# Questions for a binder on a HIT domain-containing protein

## Which surface does the binder cover?

The target is a bacterial HIT domain-containing protein, from a family named for its histidine triad motif. The binder, an 80-residue minibinder, covers a patch built from a target strand, neighboring helices and nearby loops. Every structure and every effect on binding described here is computed by a structure prediction model; none has been measured in a laboratory.

Target sequence: MSDPRLSAASQEGSGQPSGEAPCGICRLHGDGEAAARDEILRQGPWLLRHHPRPAPLAGWLLLDARRHLGGPIDFQPDEAAAFGPMLQRCSALVRTLTGCGRVYVIAFGEGARHLHVHLIPRHGDDPASEAWRVADLYRAVASGERAAAPQRQVEELVDQARKLTAAWR

Starting binder sequence: MDEGDVVLGEPVFDENGNVFFYFKSPSRDAWLIIFVEAGEDYIEDAEDLLAIGRDFFPSEEAFEEAMREAREIIEERLRR

The predicted pose of the binder on its target:
Amino acid sequence: MSDPRLSAASQEGSGQPSGEAPCGICRLHGDGEAAARDEILRQGPWLLRHHPRPAPLAGWLLLDARRHLGGPIDFQPDEAAAFGPMLQRCSALVRTLTGCGRVYVIAFGEGARHLHVHLIPRHGDDPASEAWRVADLYRAVASGERAAAPQRQVEELVDQARKLTAAWR
Amino acid sequence: MDEGDVVLGEPVFDENGNVFFYFKSPSRDAWLIIFVEAGEDYIEDAEDLLAIGRDFFPSEEAFEEAMREAREIIEERLRR
Repeated sequence: MSDPRLSAASQEGSGQPSGEAPCGICRLHGDGEAAARDEILRQGPWLLRHHPRPAPLAGWLLLDARRHLGGPIDFQPDEAAAFGPMLQRCSALVRTLTGCGRVYVIAFGEGARHLHVHLIPRHGDDPASEAWRVADLYRAVASGERAAAPQRQVEELVDQARKLTAAWR
Repeated sequence: MDEGDVVLGEPVFDENGNVFFYFKSPSRDAWLIIFVEAGEDYIEDAEDLLAIGRDFFPSEEAFEEAMREAREIIEERLRR
């Protein structure tokens, strides 16, 4: 049984019929307003975006497979070859954008749910970013018990990320 | 190591010593991936990531075995 606390960041379970778009992440990838707001990069089989609002932390990024696939068993060769290098590069990007010392990289999958990898900055001076508090932080921000990352801070971080990743192509 | 429903796949190290751990639950068609960067926090990061993913494991015993296995794999890597 996967930990659903982190899966909620994917915006799956919108209640929309799956007829034309099988999942919320697929719909998000085709949504120009969402892309203008949060998307940082599409490179090969991977799409990098900021966690949607309300964001638990500035610099909490998500790396999506561009193709709807549930997990590594479904990878095509180009997806498998790019996965590790992209995760390492994105982890380094999170450190550059946020100044954090550590980045947690973790993914859960169940069946046909669309693969998305969490890249979570760990700040040494913020107990809410510690591993055992990560799911609690997400939940508290989603419920309004804790303030989301300031919208301006997230916008500036995304702009910086787009500039830094412009040369990756 | 088929402890009930959870199987640890072959860990994958890259040229910098970073490691993927891939845990699978065939009966649930589910999986957990953690990516651990090599460095002074190597073991602590692996343990932190497994704690974040603890609900993936069907029992305290399965979780504790995963913790021990990940630590042993990293320690063996450090001895090379």

In the starting model, binder strand 3 pairs with the target strand around Val105 to Gly109. Binder helix 1 lies over Arg102, Tyr104 and Ile106, while binder strand 2 reaches the target helix carrying Gln88. This starting design is the first parent sequence.

## Round 1: E44D

Glu44 sits on binder helix 1, where it lies against the target's Arg102 and forms a salt bridge with it. The substitution keeps the negative charge on a shorter side chain. Is E44D predicted to be tolerated without loss of affinity?

Result: No, predicted affinity is lost, by a large margin, and the parent sequence stays. The model no longer settles on a trustworthy placement for the binder. Asp may be too short to serve Arg102 as Glu does.

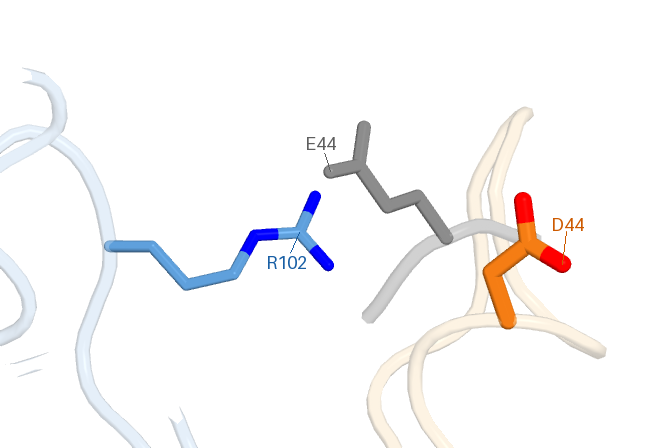
Close-up of E44D, with the old side chain in gray, the new one in orange and the target's Arg102 in blue. Each close-up shows one of several predicted models, with close polar atoms joined by dashes; the text follows the consensus of the predictions, so the two can differ.

## Round 2: R28M

Arg28 is in a binder loop just before strand 3 and has no lasting contact with the target. Met replaces its charged side chain with an uncharged one. Would you be able to tell me whether R28M damages the interface between this binder and the target?

Result: Yes, predicted binding likely suffers, plainly, so the parent sequence is unchanged. Met28 also finds no steady partner. Elsewhere, binder Asn18 loses its hydrogen bond to target Gln88, but the contacts don't show why a change at position 28 would cause that.

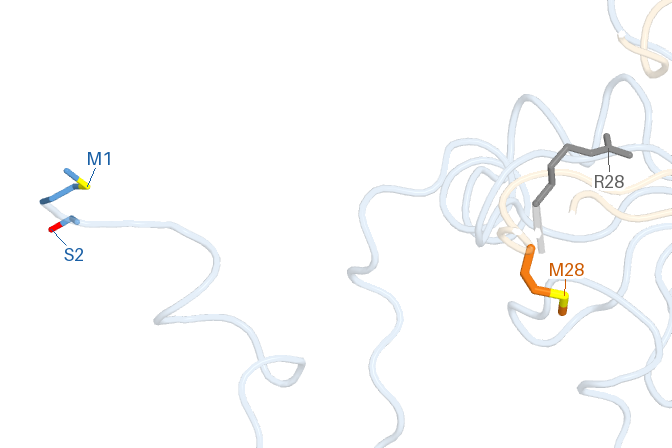
Close-up of R28M, with the target's Met1 and Ser2 drawn.

## Round 3: W31L

Trp31, on binder strand 3, spreads over the target's Gly70, Gly71, Ala107, Phe108, Gly109 and Leu115. Its side chain hydrogen-bonds to the backbone of Gly70, and its own backbone pairs with Gly109. Leu is smaller and not aromatic. Verdict on W31L?

Result: Detrimental by prediction, and heavily so; Trp31 stays. Only the backbone pairing with Gly109 remains at this position. Leu probably can't replace either the broad aromatic surface or the side-chain hydrogen bond.

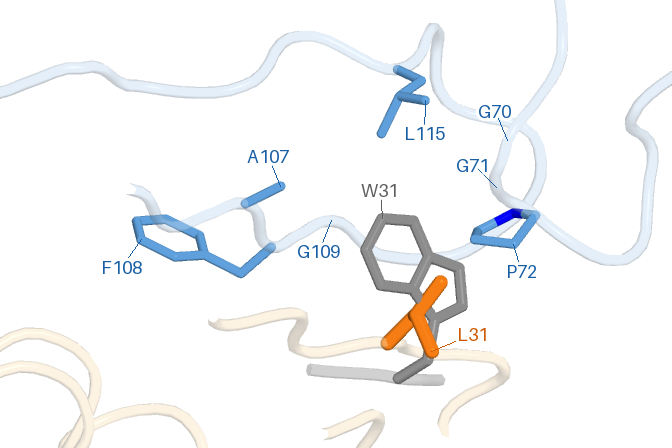
Close-up of W31L, with the target's Gly70, Gly71, Pro72, Ala107, Phe108, Gly109 and Leu115 drawn.

## Round 4: R28K

Here is loop residue Arg28 again, still without a steady target contact. This time Lys takes its place, so the positive charge is kept. What happens to predicted binding in the R28K variant?

Result: It likely goes down, by a large margin, and the parent sequence stands. The binder shifts in its modelled pose, Asn18 loses its bond to Gln88, and Glu44 no longer rests against Arg102. Charge alone evidently doesn't preserve what Arg28 provides, and the contacts leave its role unexplained.

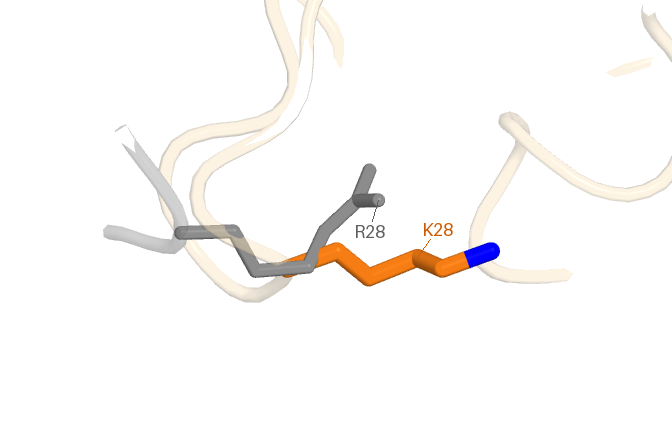
Close-up of R28K, with the old binder laid onto the new pose and no target residue close enough to be drawn.

## Round 5: F35M

Phe35, on binder strand 3, rests against target Gln88 and Val105, and its backbone pairs with Val105. Met is also hydrophobic, but flexible rather than aromatic. Is F35M predicted to be tolerated without loss of affinity?

Result: No, predicted affinity is plainly lost, and Phe35 stays. Met35 keeps both its contacts with Val105 but leaves Gln88. The pose shifts too: Arg28 gains a salt bridge with Glu110, while Phe20 loses Phe83 and Gly84. The aromatic ring is likely the better filler here.

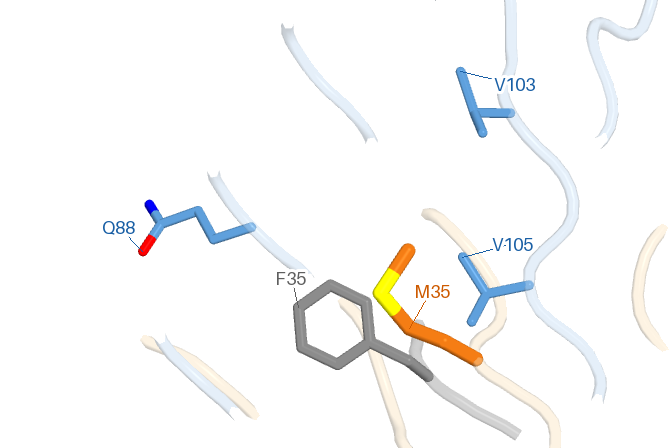
Close-up of F35M, with the target's Gln88, Val103 and Val105 drawn.

## Round 6: L32A

Leu32 is on binder strand 3, against the target's Ile106 and Phe108. Ala would leave only a small stub there. Would you be able to tell me whether L32A damages the interface between this binder and the target?

Result: Yes, predicted binding likely suffers, and severely; the parent sequence is kept. The variant has no reliable modelled placement. Ala probably offers too little hydrophobic surface to Ile106 and Phe108.

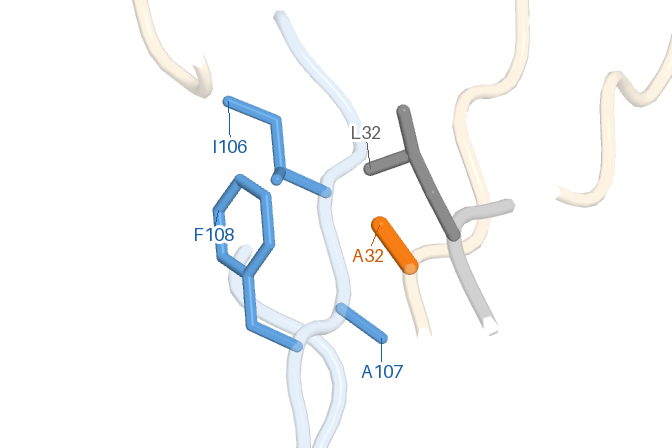
Close-up of L32A, with the target's Ile106, Ala107 and Phe108 drawn.

## Round 7: A30N

Ala30, on binder strand 3, only grazes the target's Gly109 and Glu110. Asn is larger and polar. Verdict on A30N?

Result: Detrimental by prediction, by a wide margin, so Ala30 remains. Asn30 makes the same light touches as before, and the one recorded loss is the distant bond from Asn18 to Gln88. The contacts don't account for so large a drop.

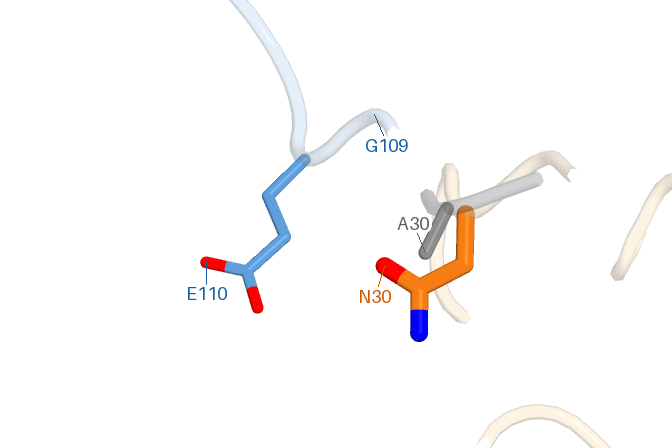
Close-up of A30N, with the target's Gly109 and Glu110 drawn.

## Round 8: E47L

Glu47 lies on binder helix 1 without a steady target contact. Leu exchanges its charge for a hydrophobic side chain. What happens to predicted binding in the E47L variant?

Result: It likely goes up, plainly, and E47L is carried forward into the new parent sequence. Leu47 itself still has no steady target contact. Instead, binder Arg54 and Phe63 now lie against target Trp132. How a change at position 47 brings this about isn't visible in the contacts.

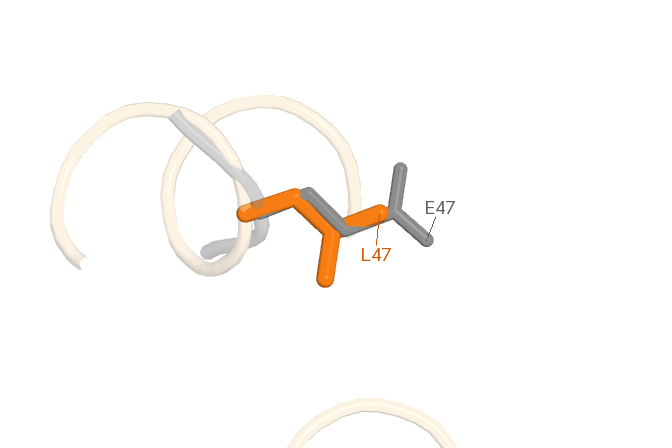
Close-up of E47L, with no target residue close enough to be drawn.

## Round 9: E37G

In the parent sequence, now carrying E47L, loop residue Glu37 hydrogen-bonds to target Ser91 and forms a salt bridge with target Arg95. Gly has no side chain to do either. Is E37G predicted to be tolerated without loss of affinity?

Result: No, predicted affinity is lost, by a large margin; Glu37 stays. No dependable pose emerges. Losing the charged partner of Arg95 is a likely reason.

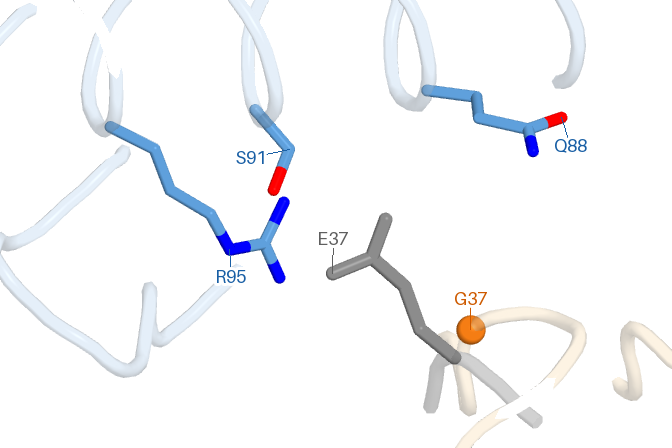
Close-up of E37G, laid onto the earlier design's pose, with the target's Gln88, Ser91 and Arg95 drawn.

## Round 10: N16L

Asn16, in a loop ahead of binder strand 2, hydrogen-bonds to target Gln88. Leu is of similar size but can't form side-chain hydrogen bonds. Would you be able to tell me whether N16L damages the interface between this binder and the target?

Result: Yes, predicted binding likely suffers, by a large margin, and Asn16 is retained. Leu16 only brushes Gln88, which also loses Asn18 and Phe35. Asp41 gains a salt bridge with Arg102, without rescuing the prediction. A hydrophobic side chain likely suits polar Gln88 poorly.

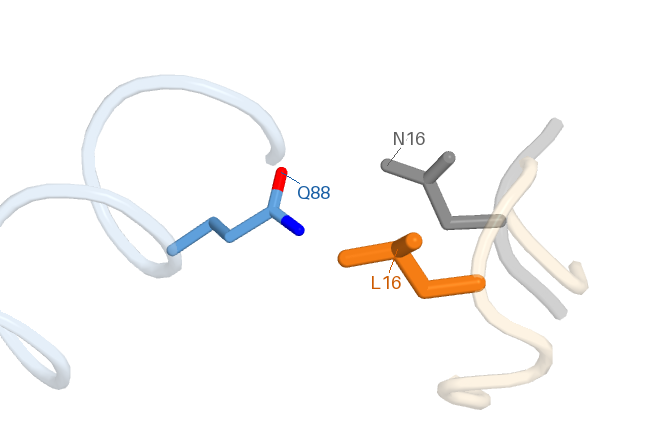
Close-up of N16L, with the target's Gln88 drawn.

## Round 11: E69L

Glu69 is on binder helix 2, with no steady target contact. As at position 47, the substitution replaces an acid with Leu. Verdict on E69L?

Result: Beneficial by prediction, by a plain margin. E69L joins E47L in the parent sequence. Leu69 touches nothing steadily on the target, and no other contact change is recorded, so the gain has no explanation at the interface.

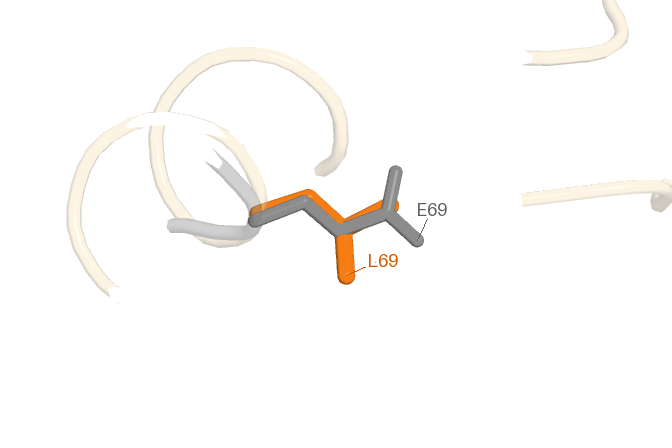
Close-up of E69L, with no target residue close enough to be drawn.

## Round 12: I52A

Ile52, on binder helix 1, nestles among the target's Leu6, Tyr104, Ile106, Ala131 and Val134. Ala is much smaller. What happens to predicted binding in the I52A variant?

Result: It likely goes down, by a large margin, and Ile52 stays. Ala52 grazes only Ile106 and Ala131. Asp48 gains a salt bridge with Arg122, but Glu37 loses its bond to Ser91. The small side chain probably leaves this hydrophobic pocket underfilled.

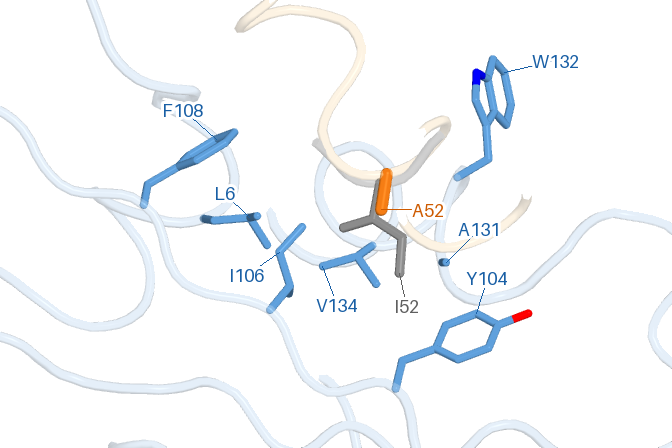
Close-up of I52A, with the target's Leu6, Tyr104, Ile106, Phe108, Ala131, Trp132 and Val134 drawn.

## Round 13: E37D

Glu37 returns, with its hydrogen bond to Ser91 and salt bridge with Arg95. Asp preserves the charge but is shorter. Is E37D predicted to be tolerated without loss of affinity?

Result: No, predicted affinity is lost, again by a large margin, and the parent sequence holds. The model can't place this variant with confidence. Charge by itself seems insufficient; the length of Glu probably matters too.

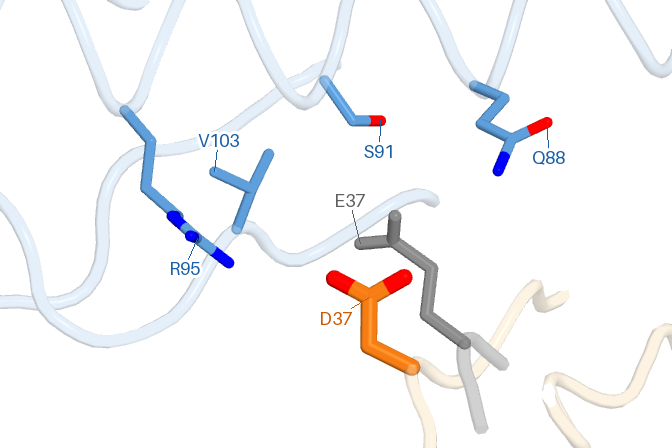
Close-up of E37D, with the target's Gln88, Ser91, Arg95 and Val103 drawn.

## Round 14: L32V

Leu32 still rests against Ile106 and Phe108. Val is a milder reduction than Ala, and remains hydrophobic. Would you be able to tell me whether L32V damages the interface between this binder and the target?

Result: Yes, predicted binding likely suffers, severely, so Leu32 is kept. Val32 does retain both neighbors, and Arg28 gains a salt bridge with Glu110. However, Trp31 loses Gly70 and Gly71. Val's smaller size may be the problem, though its own contacts don't show it.

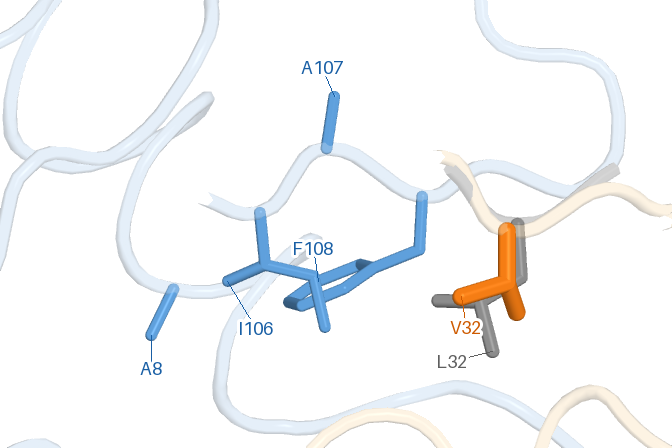
Close-up of L32V, with the target's Ala8, Ile106, Ala107 and Phe108 drawn.

## Round 15: L49W

Leu49, on binder helix 1, lies against the target's Tyr104, Val105 and Ile106. Trp is hydrophobic too, but far bulkier. Verdict on L49W?

Result: Detrimental by prediction, by a large margin; Leu49 remains. The modelled complex loses its confident arrangement. Trp is probably too large for the space Leu occupies.

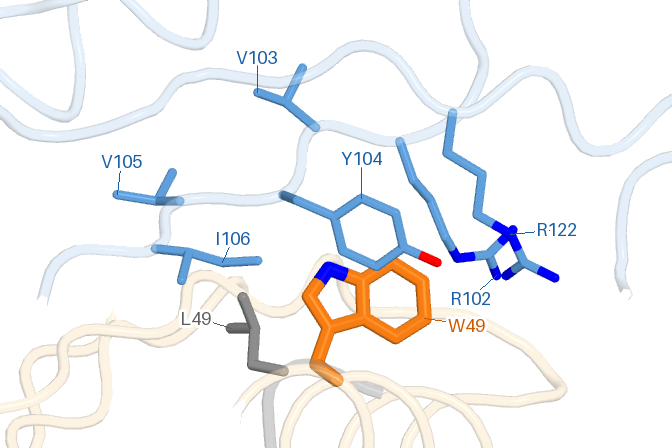
Close-up of L49W, with the target's Arg102, Val103, Tyr104, Val105, Ile106 and Arg122 drawn.

## Round 16: W31M

Trp31 still covers the target's glycines, Ala107, Phe108 and Leu115, with its side chain bonded to the Gly70 backbone. Met offers a long, flexible, nonaromatic replacement. What happens to predicted binding in the W31M variant?

Result: It likely goes down, by a large margin, and the parent sequence is unchanged. Met31 keeps Ala107, Phe108 and the backbone pairing with Gly109, but loses Gly70, Gly71 and Leu115. As with Leu, the missing aromatic surface and hydrogen bond are the likely reason.

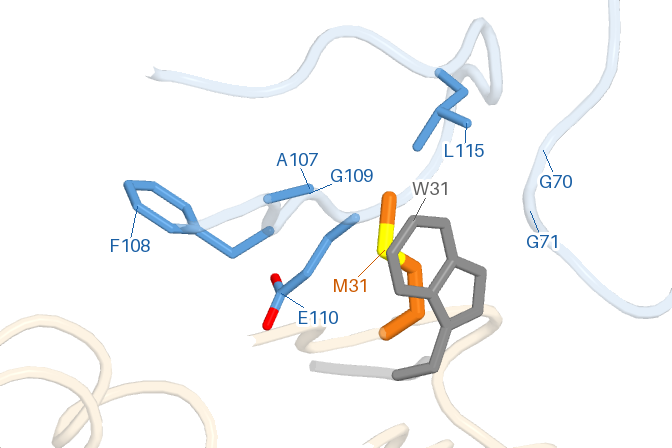
Close-up of W31M, with the target's Gly70, Gly71, Ala107, Phe108, Gly109, Glu110 and Leu115 drawn.

## Which design finishes as the overall best?

It is the starting design with E47L/E69L, predicted to be far better than the start.

Final binder sequence: MDEGDVVLGEPVFDENGNVFFYFKSPSRDAWLIIFVEAGEDYIEDALDLLAIGRDFFPSEEAFEEAMRLAREIIEERLRR

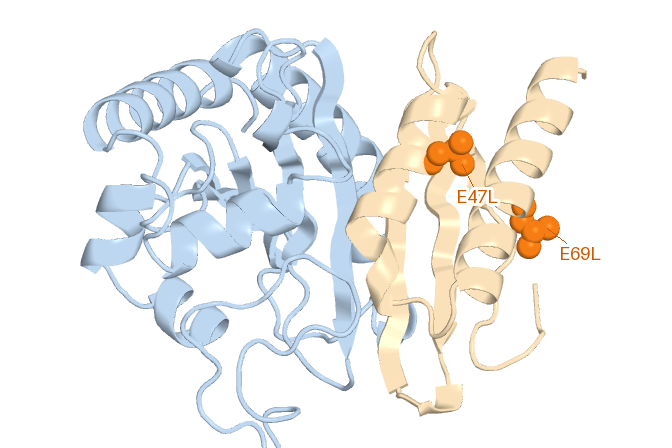
The whole final complex, with the target pale blue, the binder pale orange and the side chains that differ from the start as orange spheres.

## What does this target want from a binder?

The predictions favor a hydrophobic center on binder strand 3 and helix 1. Position 31 calls for Trp, since neither Leu nor Met replaces it over the target's glycines and Phe108. Leu32 and Ile52 favor their full size, Phe35 its aromatic ring, and Leu49 a side chain no bulkier than it already is.

Around that center, the target's arginines want acids of the right length. Glu44 faces Arg102 and Glu37 faces Arg95; Asp fails at both positions in the model. Near Gln88, polar Asn16 is favored over Leu.

What is best avoided? The predictions speak against trimming the hydrophobic center, shortening those glutamates, and altering Arg28 or Ala30, although the contacts don't explain the last two. Away from the interface, exchanging Glu for Leu at helix positions 47 and 69 is predicted to help. Why it does remains open, and two cases don't make a general rule.